# Fitting a helical minibinder to a (2Fe-2S)-binding protein

The surface this binder covers is a stretch of short helices joined by a loop, with positively charged side chains nearby. It belongs to a (2Fe-2S)-binding protein from Myxococcota, shown here possibly as a single domain.

Target: MPTVTIVSLVPGDGPKTAECRLGDTLFDAGAKVSAGIDTACVGKGTCGLCRVKIVAGAEHLNPFTDEERKHLGNVYHITKVRLACRCKLTGDVTIAVVRKK

Starting binder, 93 residues: SALERAMRYIENEASSLDEMIDGIRDLIIVVKRMRRRSRSSRARRLLKLGIRAFRDERRDVRRNMHELSVDKVRDRMDLAFDALREVVALMNQ

The predicted pose of the binder on its target:
Amino acid sequence: MPTVTIVSLVPGDGPKTAECRLGDTLFDAGAKVSAGIDTACVGKGTCGLCRVKIVAGAEHLNPFTDEERKHLGNVYHITKVRLACRCKLTGDVTIAVVRKK
Amino acid sequence: SALERAMRYIENEASSLDEMIDGIRDLIIVVKRMRRRSRSSRARRLLKLGIRAFRDERRDVRRNMHELSVDKVRDRMDLAFDALREVVALMNQ
Repeated sequence: MPTVTIVSLVPGDGPKTAECRLGDTLFDAGAKVSAGIDTACVGKGTCGLCRVKIVAGAEHLNPFTDEERKHLGNVYHITKVRLACRCKLTGDVTIAVVRKK
Repeated sequence: SALERAMRYIENEASSLDEMIDGIRDLIIVVKRMRRRSRSSRARRLLKLGIRAFRDERRDVRRNMHELSVDKVRDRMDLAFDALREVVALMNQ
């Protein structure tokens, strides 16, 4: 069963872990542990708000999708930011929630 | 600094896609200069990836001007600016 570790920058707030099923999304994982992943489209992939940084385990996710490219452009190579609702799990992943300034 | 001026142009001043394309070109020039002067192998690798990413973004904007807005391109670039600021912090260690 893939485990998603969600790291936090809030002092005193430790990392959260979610036990997931193969094919669950990172959005599903965040929802299980109330990680605060932003959304307006509730996982439909149309809003571009469910941004997470892939800290480790990127090889356990599907490739960068066309929907992600439409929202995030071509800079993902240096940001490591993906849309949680478009990332499907095949193994363990560690993420951090990205907040829009 | 030259980097901050280049980022501010994209963040605050560019008002058309042509200006965004020019702003990204100018940013690439600055990032290349930063890479040549960096003594950190980690920073040099990250800046190389950034140069490639910015070239690809500039090309994408030029190819898709009819489908993109200035605000969309700015939003994409803003994500990268956080990463660049982290690289600057690394270079100062």

All structures and binding changes here are computed, and none has been checked by measurement. Each round mutates the binder and compares the result with the working design, the best so far.

## E57A/A83Q/R85F

True or false: E57A/A83Q/R85F changes binding very little? False; predicted binding deteriorates sharply, and no reliable complex emerges. Alanine cannot make the hydrogen bonds that Glu57, in helix 3, forms with the target's Asn74. That may matter, although the mutations at the marginal Ala83 and noncontacting Arg85 could contribute.

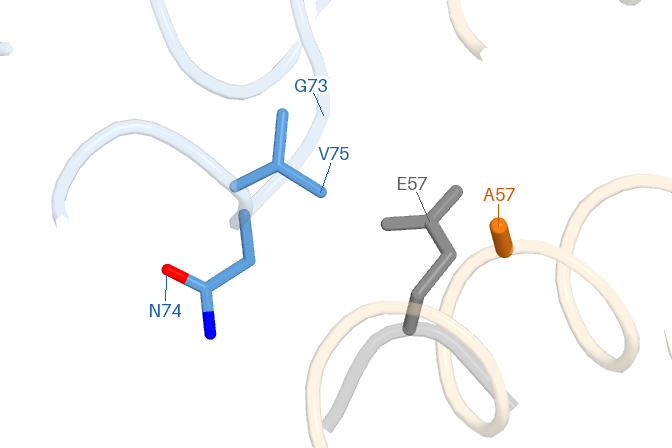
E57A near the target's Gly73, Asn74 and Val75, with the old side chain gray, the new one orange and target residues blue. In every panel, a dashed line is a polar contact in that particular model; a bond that most other predictions lack is treated as absent in the text.

## A53S/A80P/A83L

What impact does A53S/A80P/A83L have? Predicted binding strength is essentially unaffected, so the working design stays. Ser53 rests against the target's Val75, Pro80 extends its packing to the target's Tyr76 and Thr79, and Leu83 meets Ile78. Salt bridges from the binder's Asp75 and Glu86 vanish while Asp78 gains one, so gains and losses may cancel.

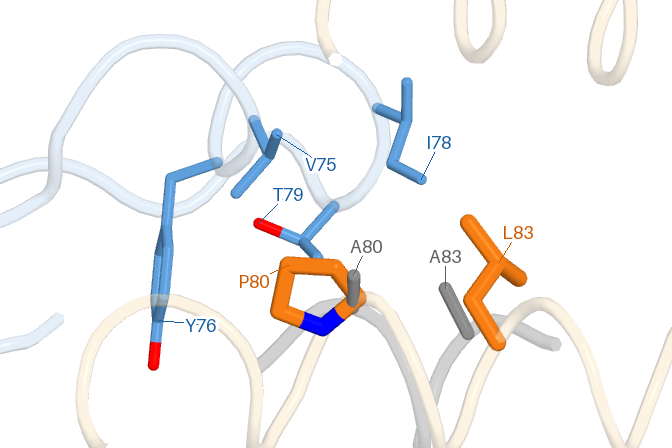
A80P/A83L beside the target's Val75, Tyr76, Ile78 and Thr79.

## A53H

Does A53H leave binding intact? No, it severely impairs predicted binding, leaving no dependable placement. Ala53, in helix 3, just grazes the target's Asn74 and Val75, and a histidine ring probably needs more room than that spot offers.

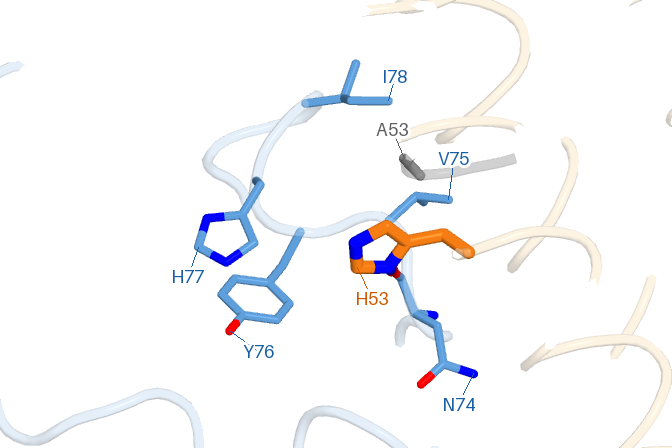
A53H beside the target's Asn74 through Ile78.

## L49V/L79N/A80L

With L49V/L79N/A80L, is binding tightened or loosened? Greatly loosened, by the look of the prediction, which finds no convincing fit. Both original leucines touch the target only lightly, while Ala80 nestles against its Val75 and Ile78. Crowding at binder position 80 is plausible, but so is weaker support from the replaced leucines.

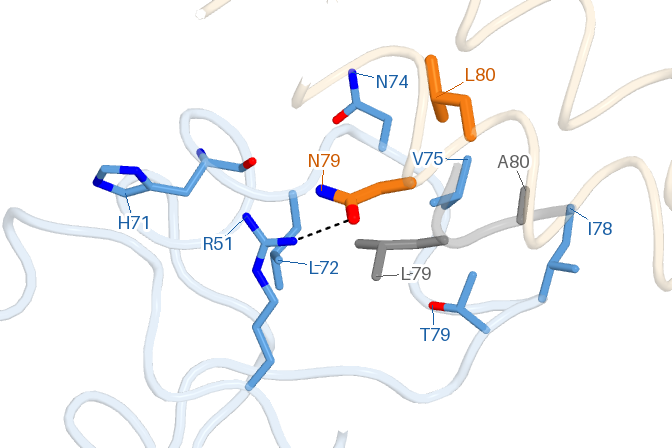
L79N/A80L near the target's Leu72, Val75, Ile78 and Thr79.

## F54L/R58A/M65R

Does F54L/R58A/M65R improve binding, or is it a liability? It's a predicted liability, with an uncertain pose. Of these helix 3 residues, only Phe54 makes steady contact, covering the target's Val75 and Ile78. Leucine may cover them less well, though its effect is not isolated.

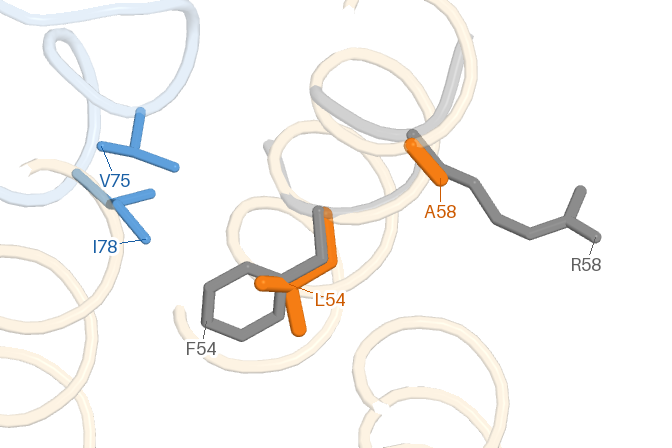
F54L/R58A with the target's Val75 and Ile78.

## M77Y

I'm curious: does M77Y leave the target bound more firmly? No, less firmly in the prediction, and the placement becomes unreliable. Met77, in helix 4, only brushes the target's Val75. A rigid aromatic ring may fit poorly where flexible methionine can adapt.

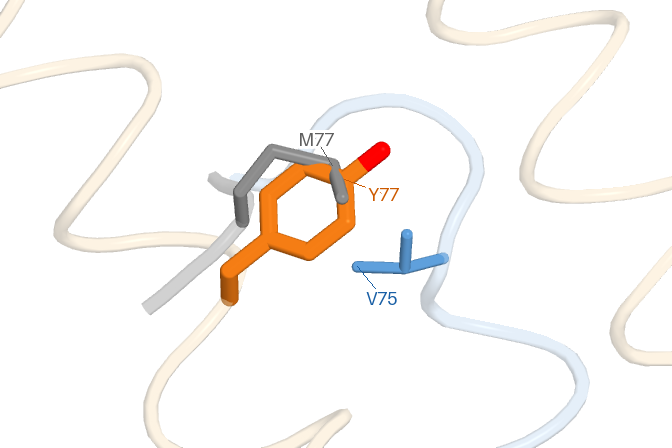
M77Y near the target's Val75.

## A53V/R76T/L79R

True or false: A53V/R76T/L79R makes little difference? False; predicted binding deteriorates badly, with no trustworthy complex. The binder gives up Arg76, which hydrogen-bonds to the target's Lys70 backbone, adds bulk at position 53, and puts a positive charge near the target's Arg51. These effects cannot be separated here.

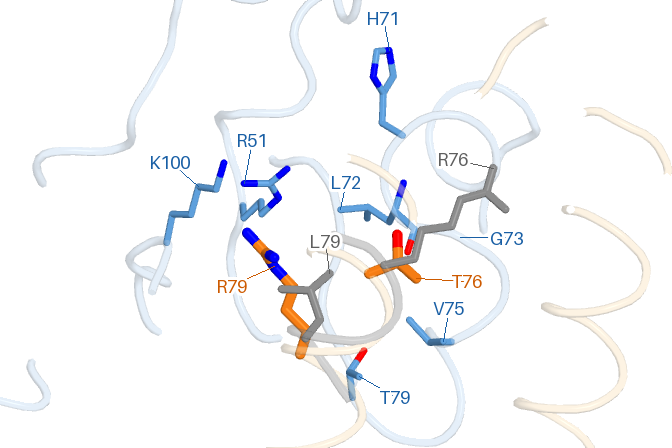
R76T/L79R near the target's Arg51, Leu72, Gly73 and Val75.

## S40R/A53S/R76T

How does S40R/A53S/R76T affect binding strength? Predicted strength increases, and this becomes the working design. Ser53 packs against the target's Val75 and Ile78 and hydrogen-bonds to the backbone of its His77 and Ile78. Thr76 gives up arginine's bond to the target's Lys70 and lies against Gly73 and Val75, while the binder's Arg40, in a loop, makes no steady contact.

Elsewhere, the binder's Leu49 and Arg52 reach the target's His77, and Asp60 bonds to its Asn74, while Phe54 loses its packing and Glu57 a bond to Asn74. Compact polar side chains may allow closer seating, but no single mutation earns the credit. Evidently R76T need not be harmful.

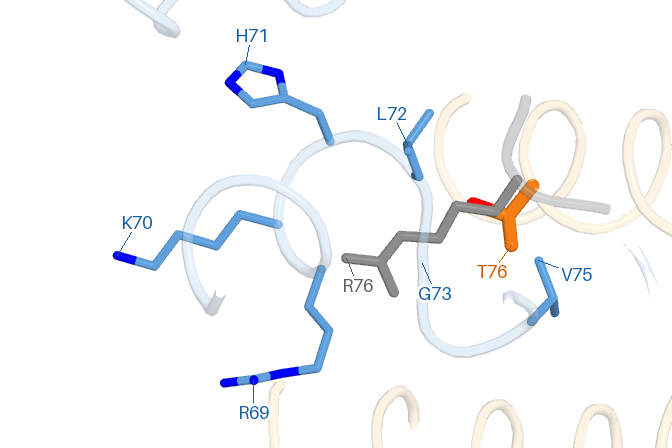
R76T beside the target's Arg69 through Gly73 and Val75.

## K72Y

Does K72Y leave binding intact? No, predicted binding is heavily impaired, and no reliable pose remains. Lys72, in helix 4, donates hydrogen bonds to the backbone of the target's Lys70 and His71. Tyrosine lacks the charge and flexibility that probably suit those carbonyls.

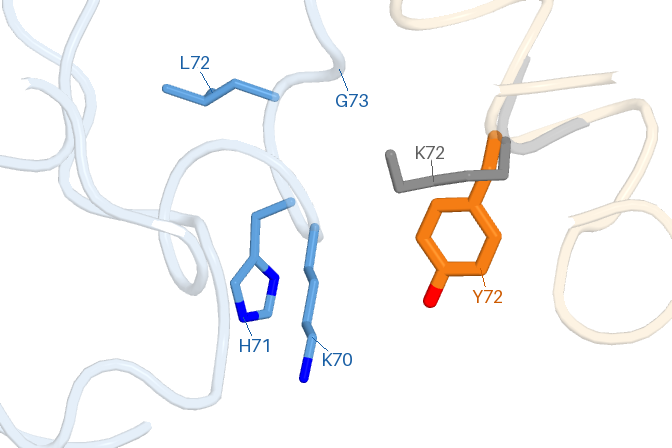
K72Y laid onto the earlier design's pose, near the target's Lys70 through Gly73.

## K72R

With K72R, is binding tightened or loosened? Greatly tightened, by the look of the prediction, and the mutation is carried forward. Arg72 keeps the bond to the target's Lys70 backbone but leaves His71. The binder's Glu57 regains its bond to the target's Asn74, and Thr76 now bonds to the target's Leu72 backbone, although some packing and Ser53's bond to Ile78 disappear. Arginine's broad, charged tip may hold helix 4 in a better position.

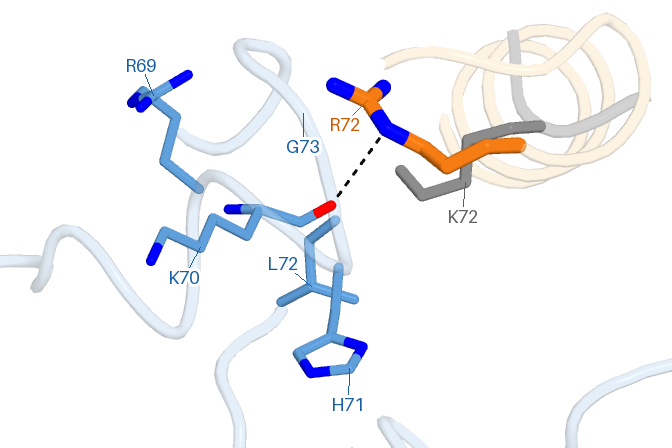
K72R beside the target's Arg69 through Gly73.

## S53T/A80M/A83L

Is S53T/A80M/A83L an improvement or a liability? It's a large predicted liability. Thr53 adds contacts with the target's His77 and Ile78, Met80 spreads onto its Ile78 and Thr79, and Leu83 stays on Ile78. Yet the binder's Arg52 loses the target's His77, and Asp56 and Glu57 lose contacts with Asn74. The added bulk may pry helix 3 away.

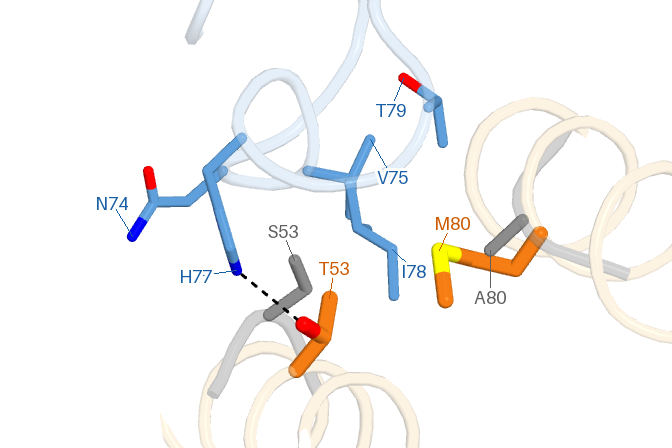
S53T/A80M near the target's Asn74, Val75, His77, Ile78 and Thr79.

## L46I

Might L46I leave the target bound more firmly? No, less firmly, according to the prediction. Either side chain, in helix 3, scarcely reaches the target's Ile78, and the binder's Phe54 even regains contact with Val75. The contacts do not explain this loss.

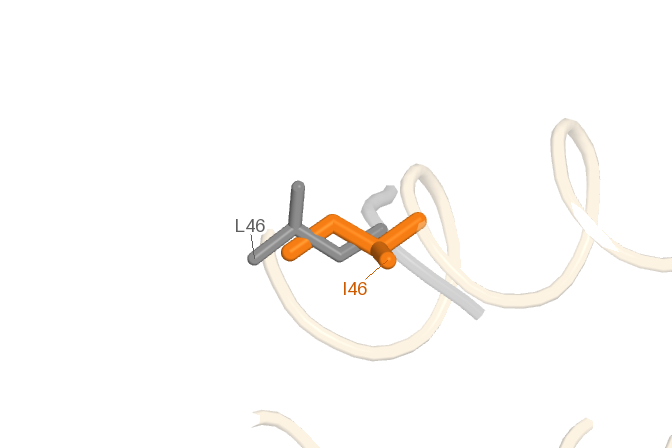
L46I, with no target residue close enough to draw.

## E57Q/R72Q/A80Q

True or false: E57Q/R72Q/A80Q changes binding very little? False; predicted binding deteriorates steeply, without a credible pose. Glutamine removes the charges from Glu57 and Arg72, which bond to the target's Asn74 and Lys70, and puts a longer polar group against its Val75. Any of these could be responsible.

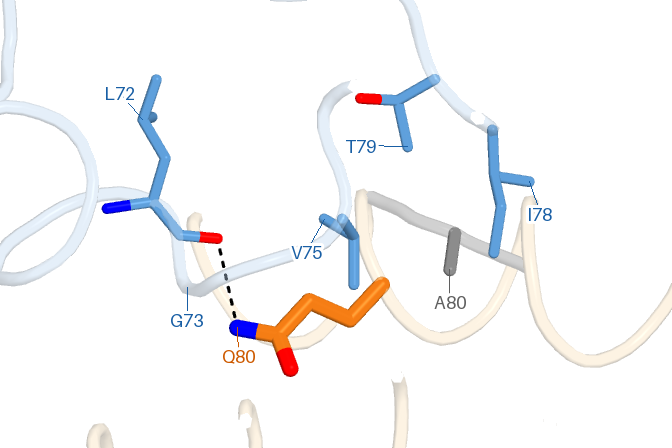
A80Q near the target's Leu72, Val75, Ile78 and Thr79.

## R37M/M65R/D71E

What is the impact of R37M/M65R/D71E? Predicted binding strength increases, and the working design takes all three mutations. These positions, in helices 2, 3 and 4, make no steady target contact before or after, so the contacts leave the gain unexplained.

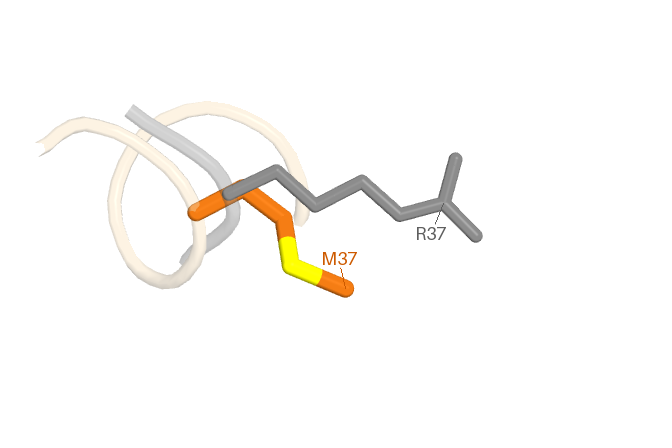
R37M, with no target residue near enough to show.

## D75W/T76S/E86D

Does D75W/T76S/E86D leave binding intact? No, it strongly impairs predicted binding. Trp75 merely leans on the target's Arg51, where aspartate forms a salt bridge, and the shorter Asp86 no longer reaches its Lys53. Ser76 loses threonine's packing and its bond to the target's Leu72, and Glu57 loses a bond to Asn74. Charge, reach and fit probably all contribute.

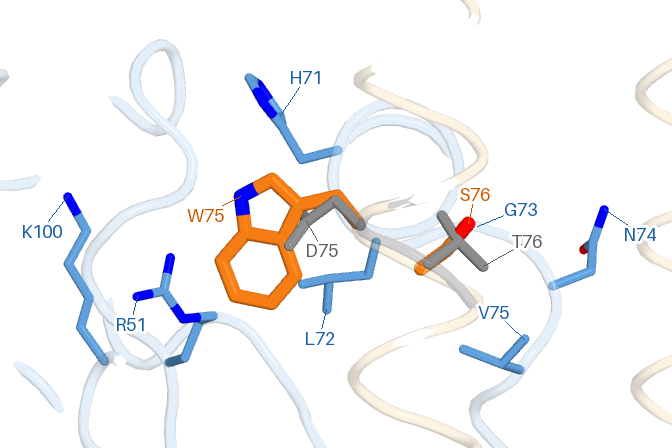
T76S/D75W near the target's Arg51, Leu72, Gly73 and Val75.

## E57L/D75M/D82N

Is binding tightened or loosened by E57L/D75M/D82N? Much loosened, the prediction suggests, with no settled placement. The original acidic residues engage the target's Asn74, Arg51 and Lys101, respectively. Neutral replacements cannot form salt bridges, and leucine's side chain cannot hydrogen-bond, which together may explain the loss.

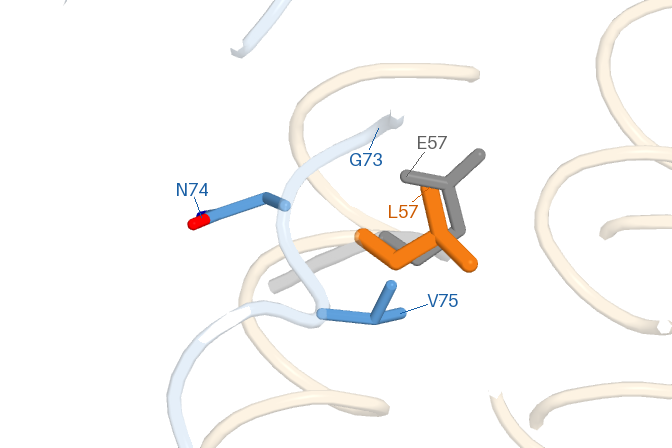
E57L beside the target's Gly73, Asn74 and Val75.

## D26E

Does D26E improve binding, or is it a liability? Neither; it's predicted to be about neutral, and the working design stays. This helix 2 position keeps its charge and makes no steady target contact with either side chain.

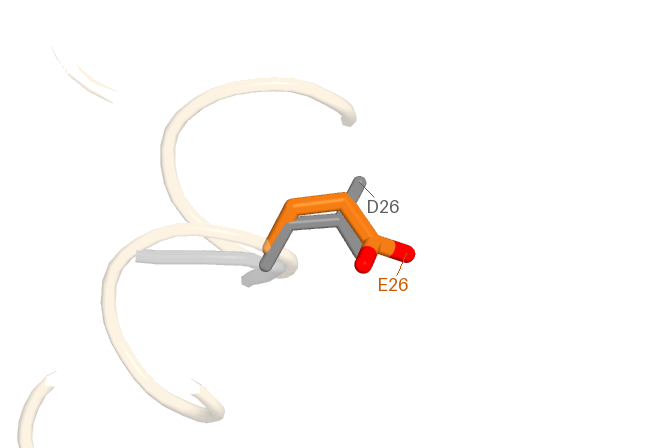
D26E, with no target residue within drawing range.

## What this target wants from a binder

The best design carries S40R/A53S/R76T, K72R and R37M/M65R/D71E. It is predicted to bind far better than the start, with a confidently modelled interface.

Final binder: SALERAMRYIENEASSLDEMIDGIRDLIIVVKRMRRMSRRSRARRLLKLGIRSFRDERRDVRRNRHELSVERVRDTMDLAFDALREVVALMNQ

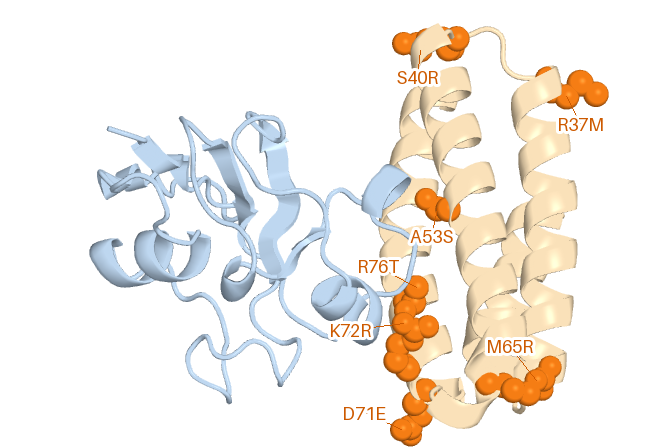
The final complex, with the target pale blue, the binder pale orange and side chains that differ from the start as orange spheres.

The predictions favor helices 3 and 4 fitting closely around the target's Asn74 and Val75. The binder's Glu57 and Asp60 supply hydrogen bonds to Asn74, while compact Ser53, Thr76 and Ala80 lie against Val75. Its Leu49 and Arg52 cover the target's His77, and Ala83 and Leu84 provide nonpolar contact with Ile78.

The clearest single preference is arginine at binder position 72, which in the final model bonds to the backbone of the target's Arg69 and Lys70. Around the edge, the predictions favor acidic Asp75, Asp82 and Glu86, paired with the target's Arg51, Lys101 and Lys53.

They argue against histidine at binder position 53, tyrosine at 72 or 77, and isoleucine at 46. Long side chains at 80, and removing or shortening the contacting acids, also look unfavorable, though that evidence comes only from combined mutations. Extra contacts at one position are no gain in themselves when contacts elsewhere give way.